# Minibinder recognition of a bacterial thymidylate kinase

The surface covered by the binder on this bacterial thymidylate kinase combined loops, helices and a short stretch of strand. It was rich in charged side chains, with aromatic and aliphatic patches between them. The binder was a largely helical miniprotein of 83 residues.

Target sequence: MMGILIAVEGVDASGKQTQTELLYQHLINKGIDVRRLSFPVYTSDSSAGVRMYLNGELSERAEDITAYAASSLFAADRFLSYKSDWGKDYENGKLILCDRYVGSNMIHQACKLEGEEKDKFLDWLDDFEFGIYSLPKPDLTLFLDMPPEKGRELIAARRNKIDNSEQHDIHERDSAYLEKSYHNACAVADKFGWTRVCCVDGDKIRTVEDISREICAIADKVLKN

Starting binder: MTEKEKKIFLELYDAGEKLPPGLRAVVTDEEIKELVEKLKEYGVTISKKDLREVIYAVEQNGEDMIDEAMEAVIKKLYELADR

Structure prediction before any mutation:
Amino acid sequence: MMGILIAVEGVDASGKQTQTELLYQHLINKGIDVRRLSFPVYTSDSSAGVRMYLNGELSERAEDITAYAASSLFAADRFLSYKSDWGKDYENGKLILCDRYVGSNMIHQACKLEGEEKDKFLDWLDDFEFGIYSLPKPDLTLFLDMPPEKGRELIAARRNKIDNSEQHDIHERDSAYLEKSYHNACAVADKFGWTRVCCVDGDKIRTVEDISREICAIADKVLKN
Amino acid sequence: MTEKEKKIFLELYDAGEKLPPGLRAVVTDEEIKELVEKLKEYGVTISKKDLREVIYAVEQNGEDMIDEAMEAVIKKLYELADR
């Protein structure tokens, strides 16, 4: 009997790592046999191509590598680690909790494209990872919807707490990428029917505990089915 | 974490922000060399190869700046560094 796969997706500063940890603890406390994964699997040969790309070994500029070429490296990391490692756990009925999965490949590589070309790319990538590579489709994809302006405020506050300095604006290039990746994430979530978890209530960021209660309730419903 | 360790973490974090997939940036060999030299100013000697492993850990575990995750990153740095 195949297992269950839950993916937690979100742009930088969405609280993805925090919420994945809380969901993991929730599942463990319920006695569920859970394996937590993060992608890319940097410690494995499965990510060798990804590491060459990120280290600038293929090009010093990420934009010189097409969305199709770059995404295929990230997809290969998932396929290779599935066949050589975590696939057995999934096929033996474990719950796989992913901090990032196929959705992150869609969000970030689609930033290289616009309009109809982006839509064609997303359809291709969906079939490549889930069809050709036959990777498991998530039973639940949680998209942590943190608006970019609020995400920037959160990053700035966290940094100021660490270095005890004046508030600094984040780098303009980083802010532009956050905007672009957020809009792509929303589009991908709509296109593929992900479960959106709104991280704000009006003008305020929701508490970590409040968001976690919603996420855990959603996950519990999936497990009951 | 000490004040020195907090500063080290932020240097690693800023390098790690260049790792997201997509169009944003890569961490080149020249940039990693510069970070190796900067860490020497904090009393940490680490190879380029090992430093890249620490940066990957920051990307996966340090983004939300949770105390336990930051401490784990610093611990990994010390384990890989020459003492």

All the structures and binding effects described here, however plausible, were computed rather than measured. Each variant was made from the running best and compared with it, and every edit names a binder residue.

## 1. E17->F and Q60->Y

Together, E17->F and Q60->Y gave a predicted loss. In helix 1, F17 removed a charge that had sat close to the target's like-charged D174, but only grazed that residue. In helix 3, Q60 had hydrogen-bonded to the target's Q17 and P40 backbone and rested against Y42, whereas Y60 leaned on S38. Losing those polar contacts may have outweighed any relief from repulsion. Neither edit was kept.

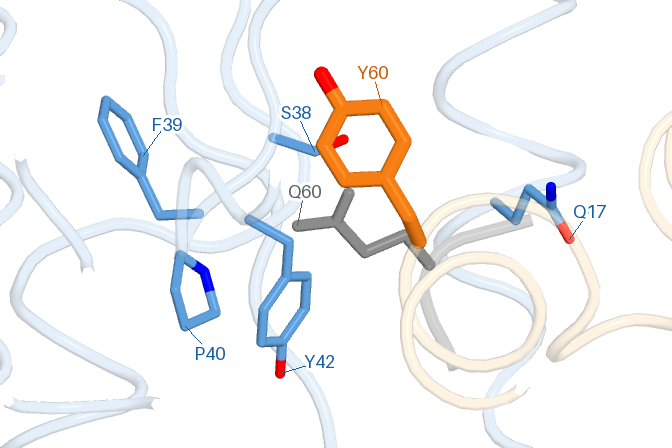
Q60->Y beside the target's Q17, S38, P40 and Y42, with the old side chain gray, the new one orange and target residues blue. Each close-up shows one of several predicted models, with close polar atoms joined by dashes; the text follows the consensus of the predictions, so the two can differ.

## 2. P20->R

Predicted binding was stronger with P20->R. The proline, at the end of helix 1, had hardly reached the target's L54. Arginine lay against the target's D12 and formed a salt bridge with it, at the price of approaching the positive R100. A long side chain engaging the aspartate plausibly explained the gain, and this variant became the running best.

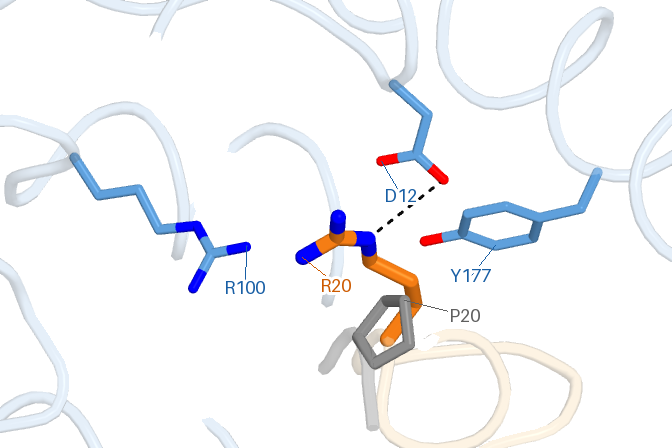
P20->R with the target's D12, R100 and Y177.

## 3. G22->L

G22->L decreased predicted affinity. This glycine, in the loop after helix 1, had skimmed the target's Y53, H108, Q109 and K112. Leucine settled against Y177 instead, while binder R20 lost its salt bridge to D12 and binder F9 left I162. With these loop neighbors, the added bulk apparently disturbed contacts elsewhere. The running best was unchanged.

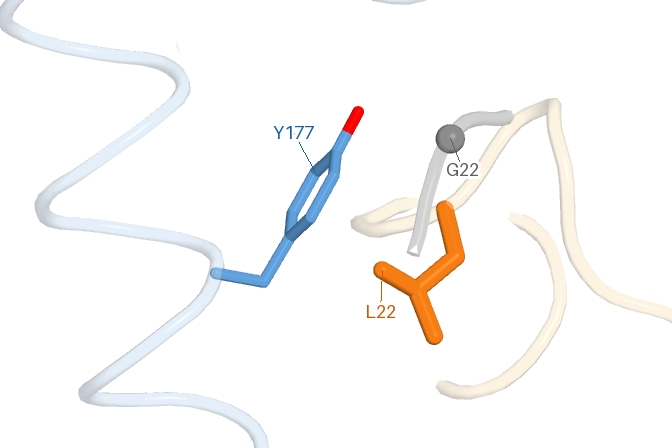
G22->L near the target's Y177, with the old binder laid onto the new pose.

## 4. R52->S and I66->A

Combining R52->S with I66->A weakened predicted binding. R52, in helix 3, had lain along the target's N55 and hydrogen-bonded to it, while I66, in helix 4, had rested on the target's Q17 and T18. Neither replacement held a steady contact, presumably because both were too short. Either could have caused the loss, and both were dropped.

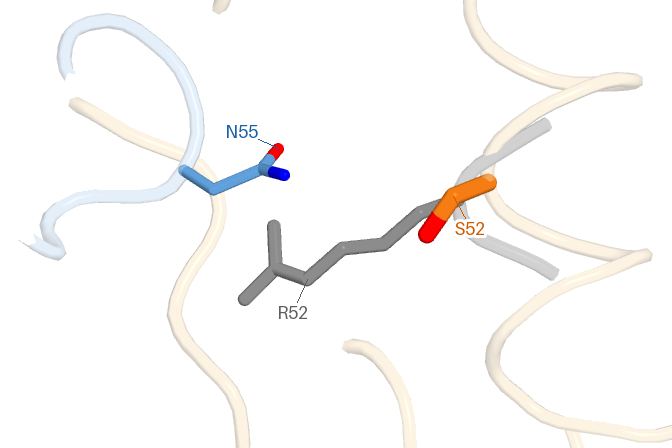
R52->S beside the target's N55.

## 5. P21->A and M65->V

The pair P21->A and M65->V brought a large predicted loss. Both sat in loops, P21 against the target's F74 and H108, and M65 against R158, R159 and I162. The variant could not be placed reliably on the target, so there were no new contacts to interpret. Lost proline rigidity or lost methionine reach might have contributed. The variant was discarded.

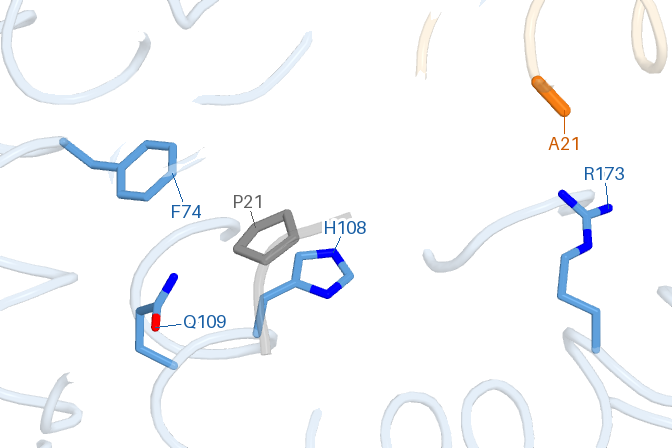
P21->A near the target's F74, H108, Q109 and R173, with the variant laid onto the earlier design's pose.

## 6. L23->G and R24->W

Predicted affinity increased with L23->G and R24->W. In the loop, L23 had touched the target's Y177, and R24 had hydrogen-bonded to the R173 backbone. Now W24 spread across R173, D174 and Y177, while the backbone of G23 bonded to Y53. Binder G22 also gained a backbone hydrogen bond to Q109.

Glycine may have let the loop approach more closely while the aromatic ring took over the contact with Y177. Both edits entered the running best, and their contributions could not be separated.

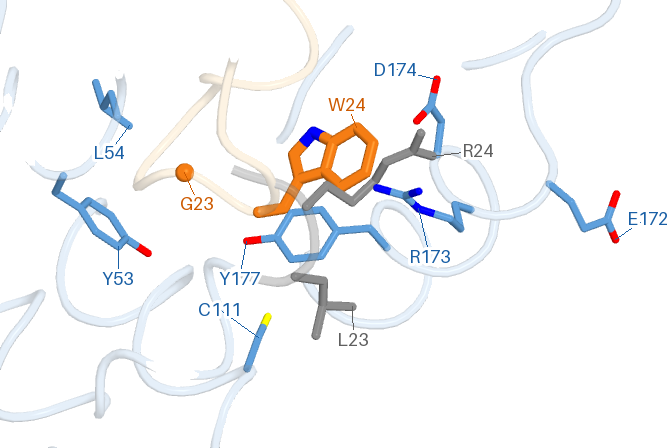
R24->W and L23->G with the target's Y53, R173, D174 and Y177.

## 7. D14->E and E59->P

A large predicted loss followed D14->E and E59->P. In helix 1, E14 preserved the salt bridge to the target's R159. In helix 3, P59 still touched the target's Y42 but lacked the glutamate's hydrogen bond to it and salt bridge to R100. Binder Q60 also lost its bond to the P40 backbone. Proline, which removes the charge and tends to distort helices, was the likelier cause. Neither edit was retained.

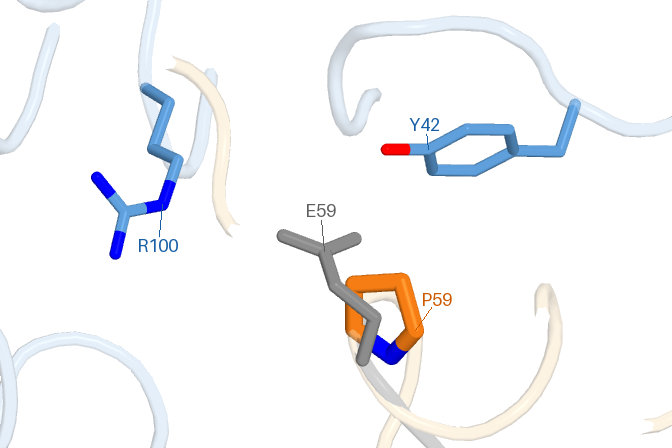
E59->P with the target's Y42 and R100.

## 8. G23->L and Q60->Y

Predicted binding was much weaker with G23->L and Q60->Y. Restoring leucine to the loop removed the backbone hydrogen bond to the target's Y53 and left only glancing contacts. Y60 bonded to the target's Q17 and S38 backbone, but gave up P40. Binder G22 and E59 also lost their hydrogen bonds to Q109 and Y42. Extra bulk at either site may have unsettled the polar network, and the running best stood.

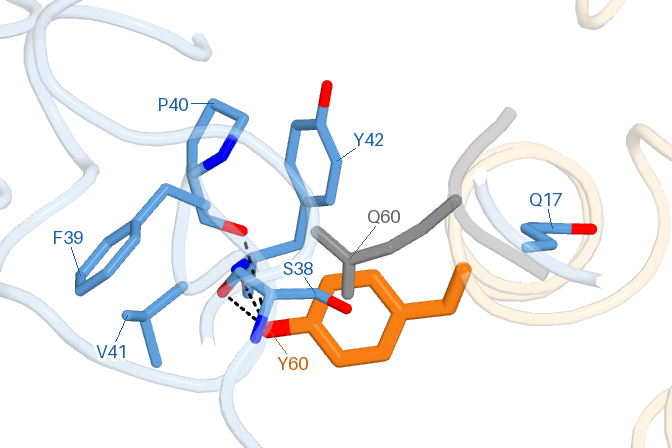
Q60->Y among the target's Q17, S38, P40 and Y42.

## 9. W24->F and V27->F

W24->F with V27->F left predicted affinity about the same. The smaller ring at loop position 24 kept the target's Y177 but no longer covered R173 and D174, suggesting that those contacts were dispensable. F27 retained the backbone-to-backbone hydrogen bond with the target's L54, which needs no particular side chain. The edits were not adopted.

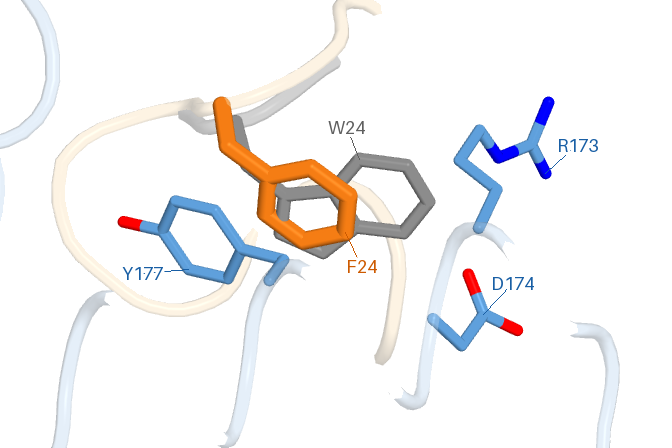
W24->F with the target's R173, D174 and Y177.

## 10. L10->F and P21->I

Little changed in predicted binding with L10->F and P21->I. In helix 1, F10 covered the target's R159, I162 and D163, as leucine had. In the loop, I21 gave up the proline's contact and backbone hydrogen bond with H108 and met Y177 instead. Proline was thus apparently not essential here, although the running best kept both original residues.

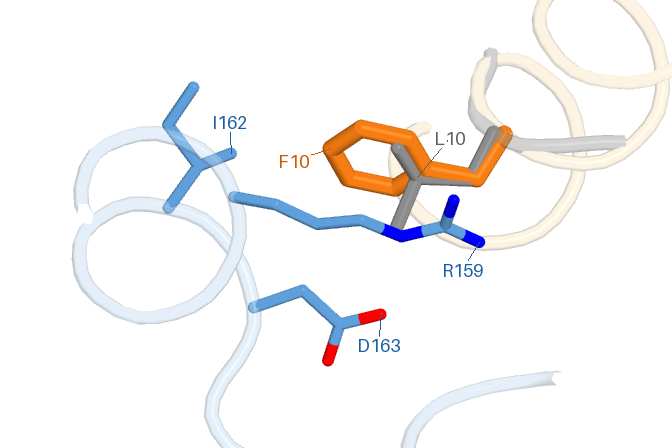
L10->F against the target's R159, I162 and D163.

## 11. A25->R

A25->R made no appreciable difference to predicted affinity. The loop alanine had only brushed the target's A62, whereas arginine reached D174 and formed a salt bridge. The cost of desolvating the charges and ordering a flexible side chain may have canceled the attraction. Alanine stayed.

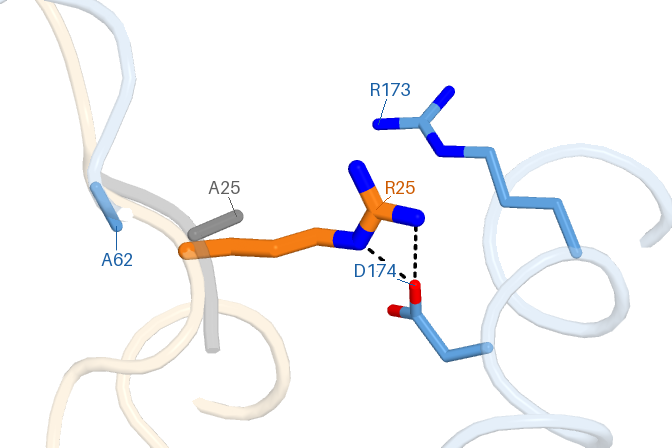
A25->R with the target's A62, R173 and D174.

## 12. L10->F and Y56->F

Predicted binding held roughly steady with L10->F and Y56->F. F10 again matched the leucine's contacts. In helix 3, F56 lost the tyrosine's hydrogen bond to the target's N55 but nestled among Y42, R51, L54 and N55. The ring therefore seemed to matter more than its hydroxyl. Neither edit was carried forward.

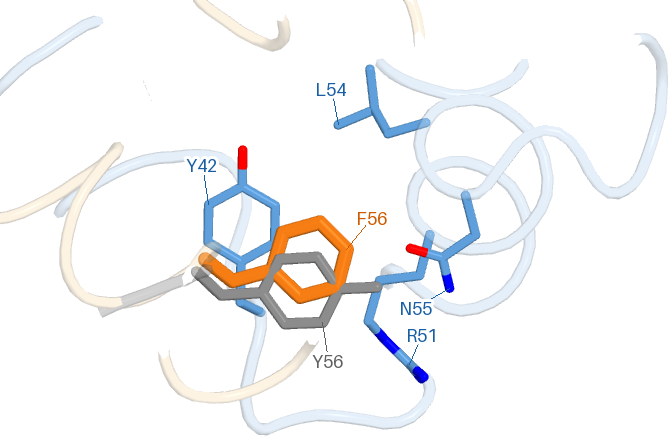
Y56->F among the target's Y42, R51, L54 and N55.

## 13. R52->E and E59->M

R52->E and E59->M sharply decreased predicted affinity. E52 scarcely reached the target's N55. M59 stayed against Y42 but lost the hydrogen bond to it and the salt bridge to R100, and the binder's loop lost its bonds to Y53 and Q109. Both variants that replaced E59 had fared much worse, pointing to its carboxylate, although each carried a second edit. This pair was rejected.

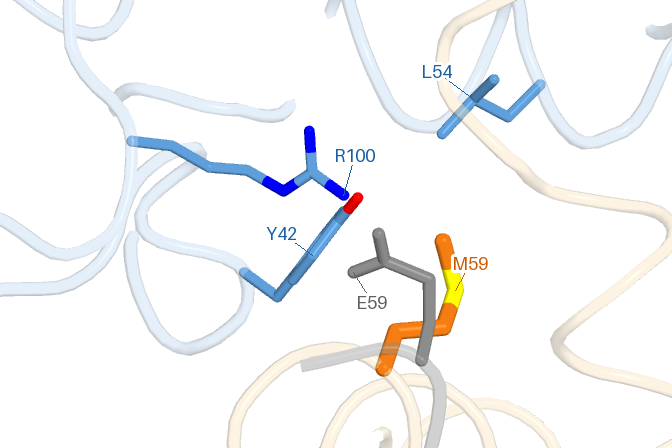
E59->M with the target's Y42, L54 and R100.

## 14. G22->F

The predicted effect of G22->F was negligible. Phenylalanine kept the backbone hydrogen bond to the target's Q109 and extended into a pocket lined by P40, F74, R100 and H108. The contacts did not explain why filling this space brought no gain. Glycine remained in the running best.

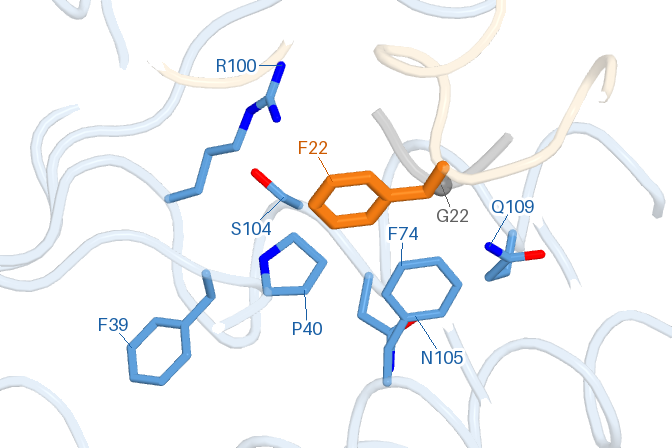
G22->F among the target's P40, F74, R100 and Q109.

## 15. R52->Q

On its own, R52->Q produced a predicted loss. Glutamine lost the hydrogen bond to the target's N55 and made only marginal contact with it. Serine and glutamate had also fallen short at this position, suggesting that arginine's length and hydrogen-bond donors suited the asparagine. R52 was retained.

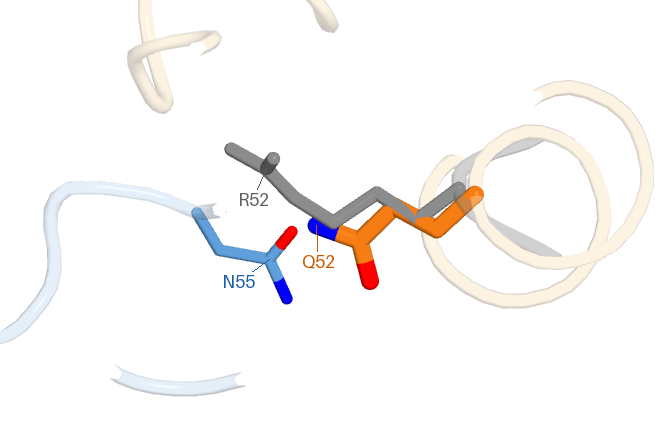
R52->Q beside the target's N55.

## 16. G22->L and G62->S

G22->L together with G62->S gave a predicted gain. L22 occupied the pocket of the target's P40, F74, R100 and H108 and kept the backbone bond to Q109. S62, in the loop after helix 3, only grazed the target's Q17 and R158, while binder Y13 gained a hydrogen bond to R158 and contact with R159.

In variant 3, leucine had landed against Y177, so the intervening edits at positions 23 and 24 may have opened its way into the pocket. Because phenylalanine had entered that pocket without benefit and serine was never tried alone, neither edit could take sole credit. Both were kept.

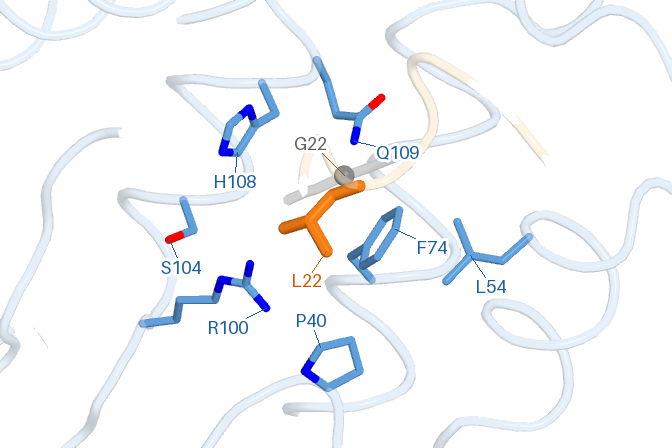
G22->L among the target's P40, F74, R100, H108 and Q109.

## The resulting design

Variant 16 was the best overall, carrying P20->R, G22->L, L23->G, R24->W and G62->S. Its predicted binding was far stronger than that of the starting binder, and its interface was modeled with confidence.

Final binder: MTEKEKKIFLELYDAGEKLRPLGWAVVTDEEIKELVEKLKEYGVTISKKDLREVIYAVEQNSEDMIDEAMEAVIKKLYELADR

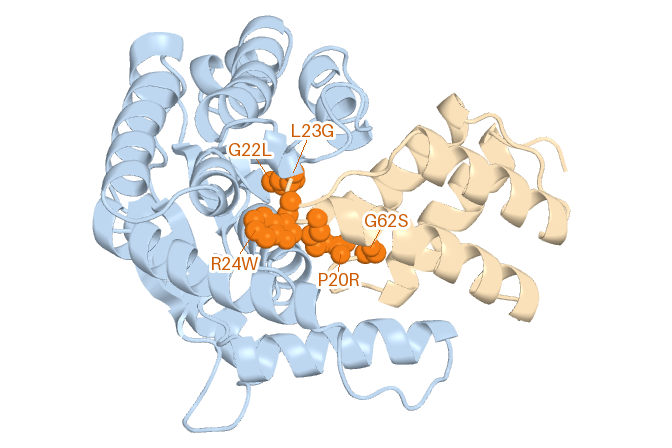
The whole final complex, with the target pale blue, the binder pale orange and side chains that differ from the start as orange spheres.

## What this target wants from a binder

In the binder's helix 3, the predictions favored arginine at 52 to reach the target's N55, an aromatic ring at 56 against Y42 and R51, glutamate at 59 between Y42 and R100, and glutamine at 60 beside the P40 backbone.

Around the first loop, they favored arginine at 20 near the target's D12, although the salt bridge itself was absent from the final model. Glycine at 23 with an aromatic residue at 24 suited Y53 and Y177. Leucine at 22 was favored only in the design that also had those neighbors and S62.

Other contacts supported the modeled interface: binder L10 and M70 against the target's I162, D14 paired with R159, E63 paired with K16, and the V27 backbone bonded to L54.

The predictions argued against shortening R52. Though tested only in pairs, replacing E59, placing tyrosine at 60 and restoring leucine at 23 were also disfavored, as was trimming P21 and M65 together. Extra contacts alone, such as a salt bridge from position 25, did not ensure a predicted gain.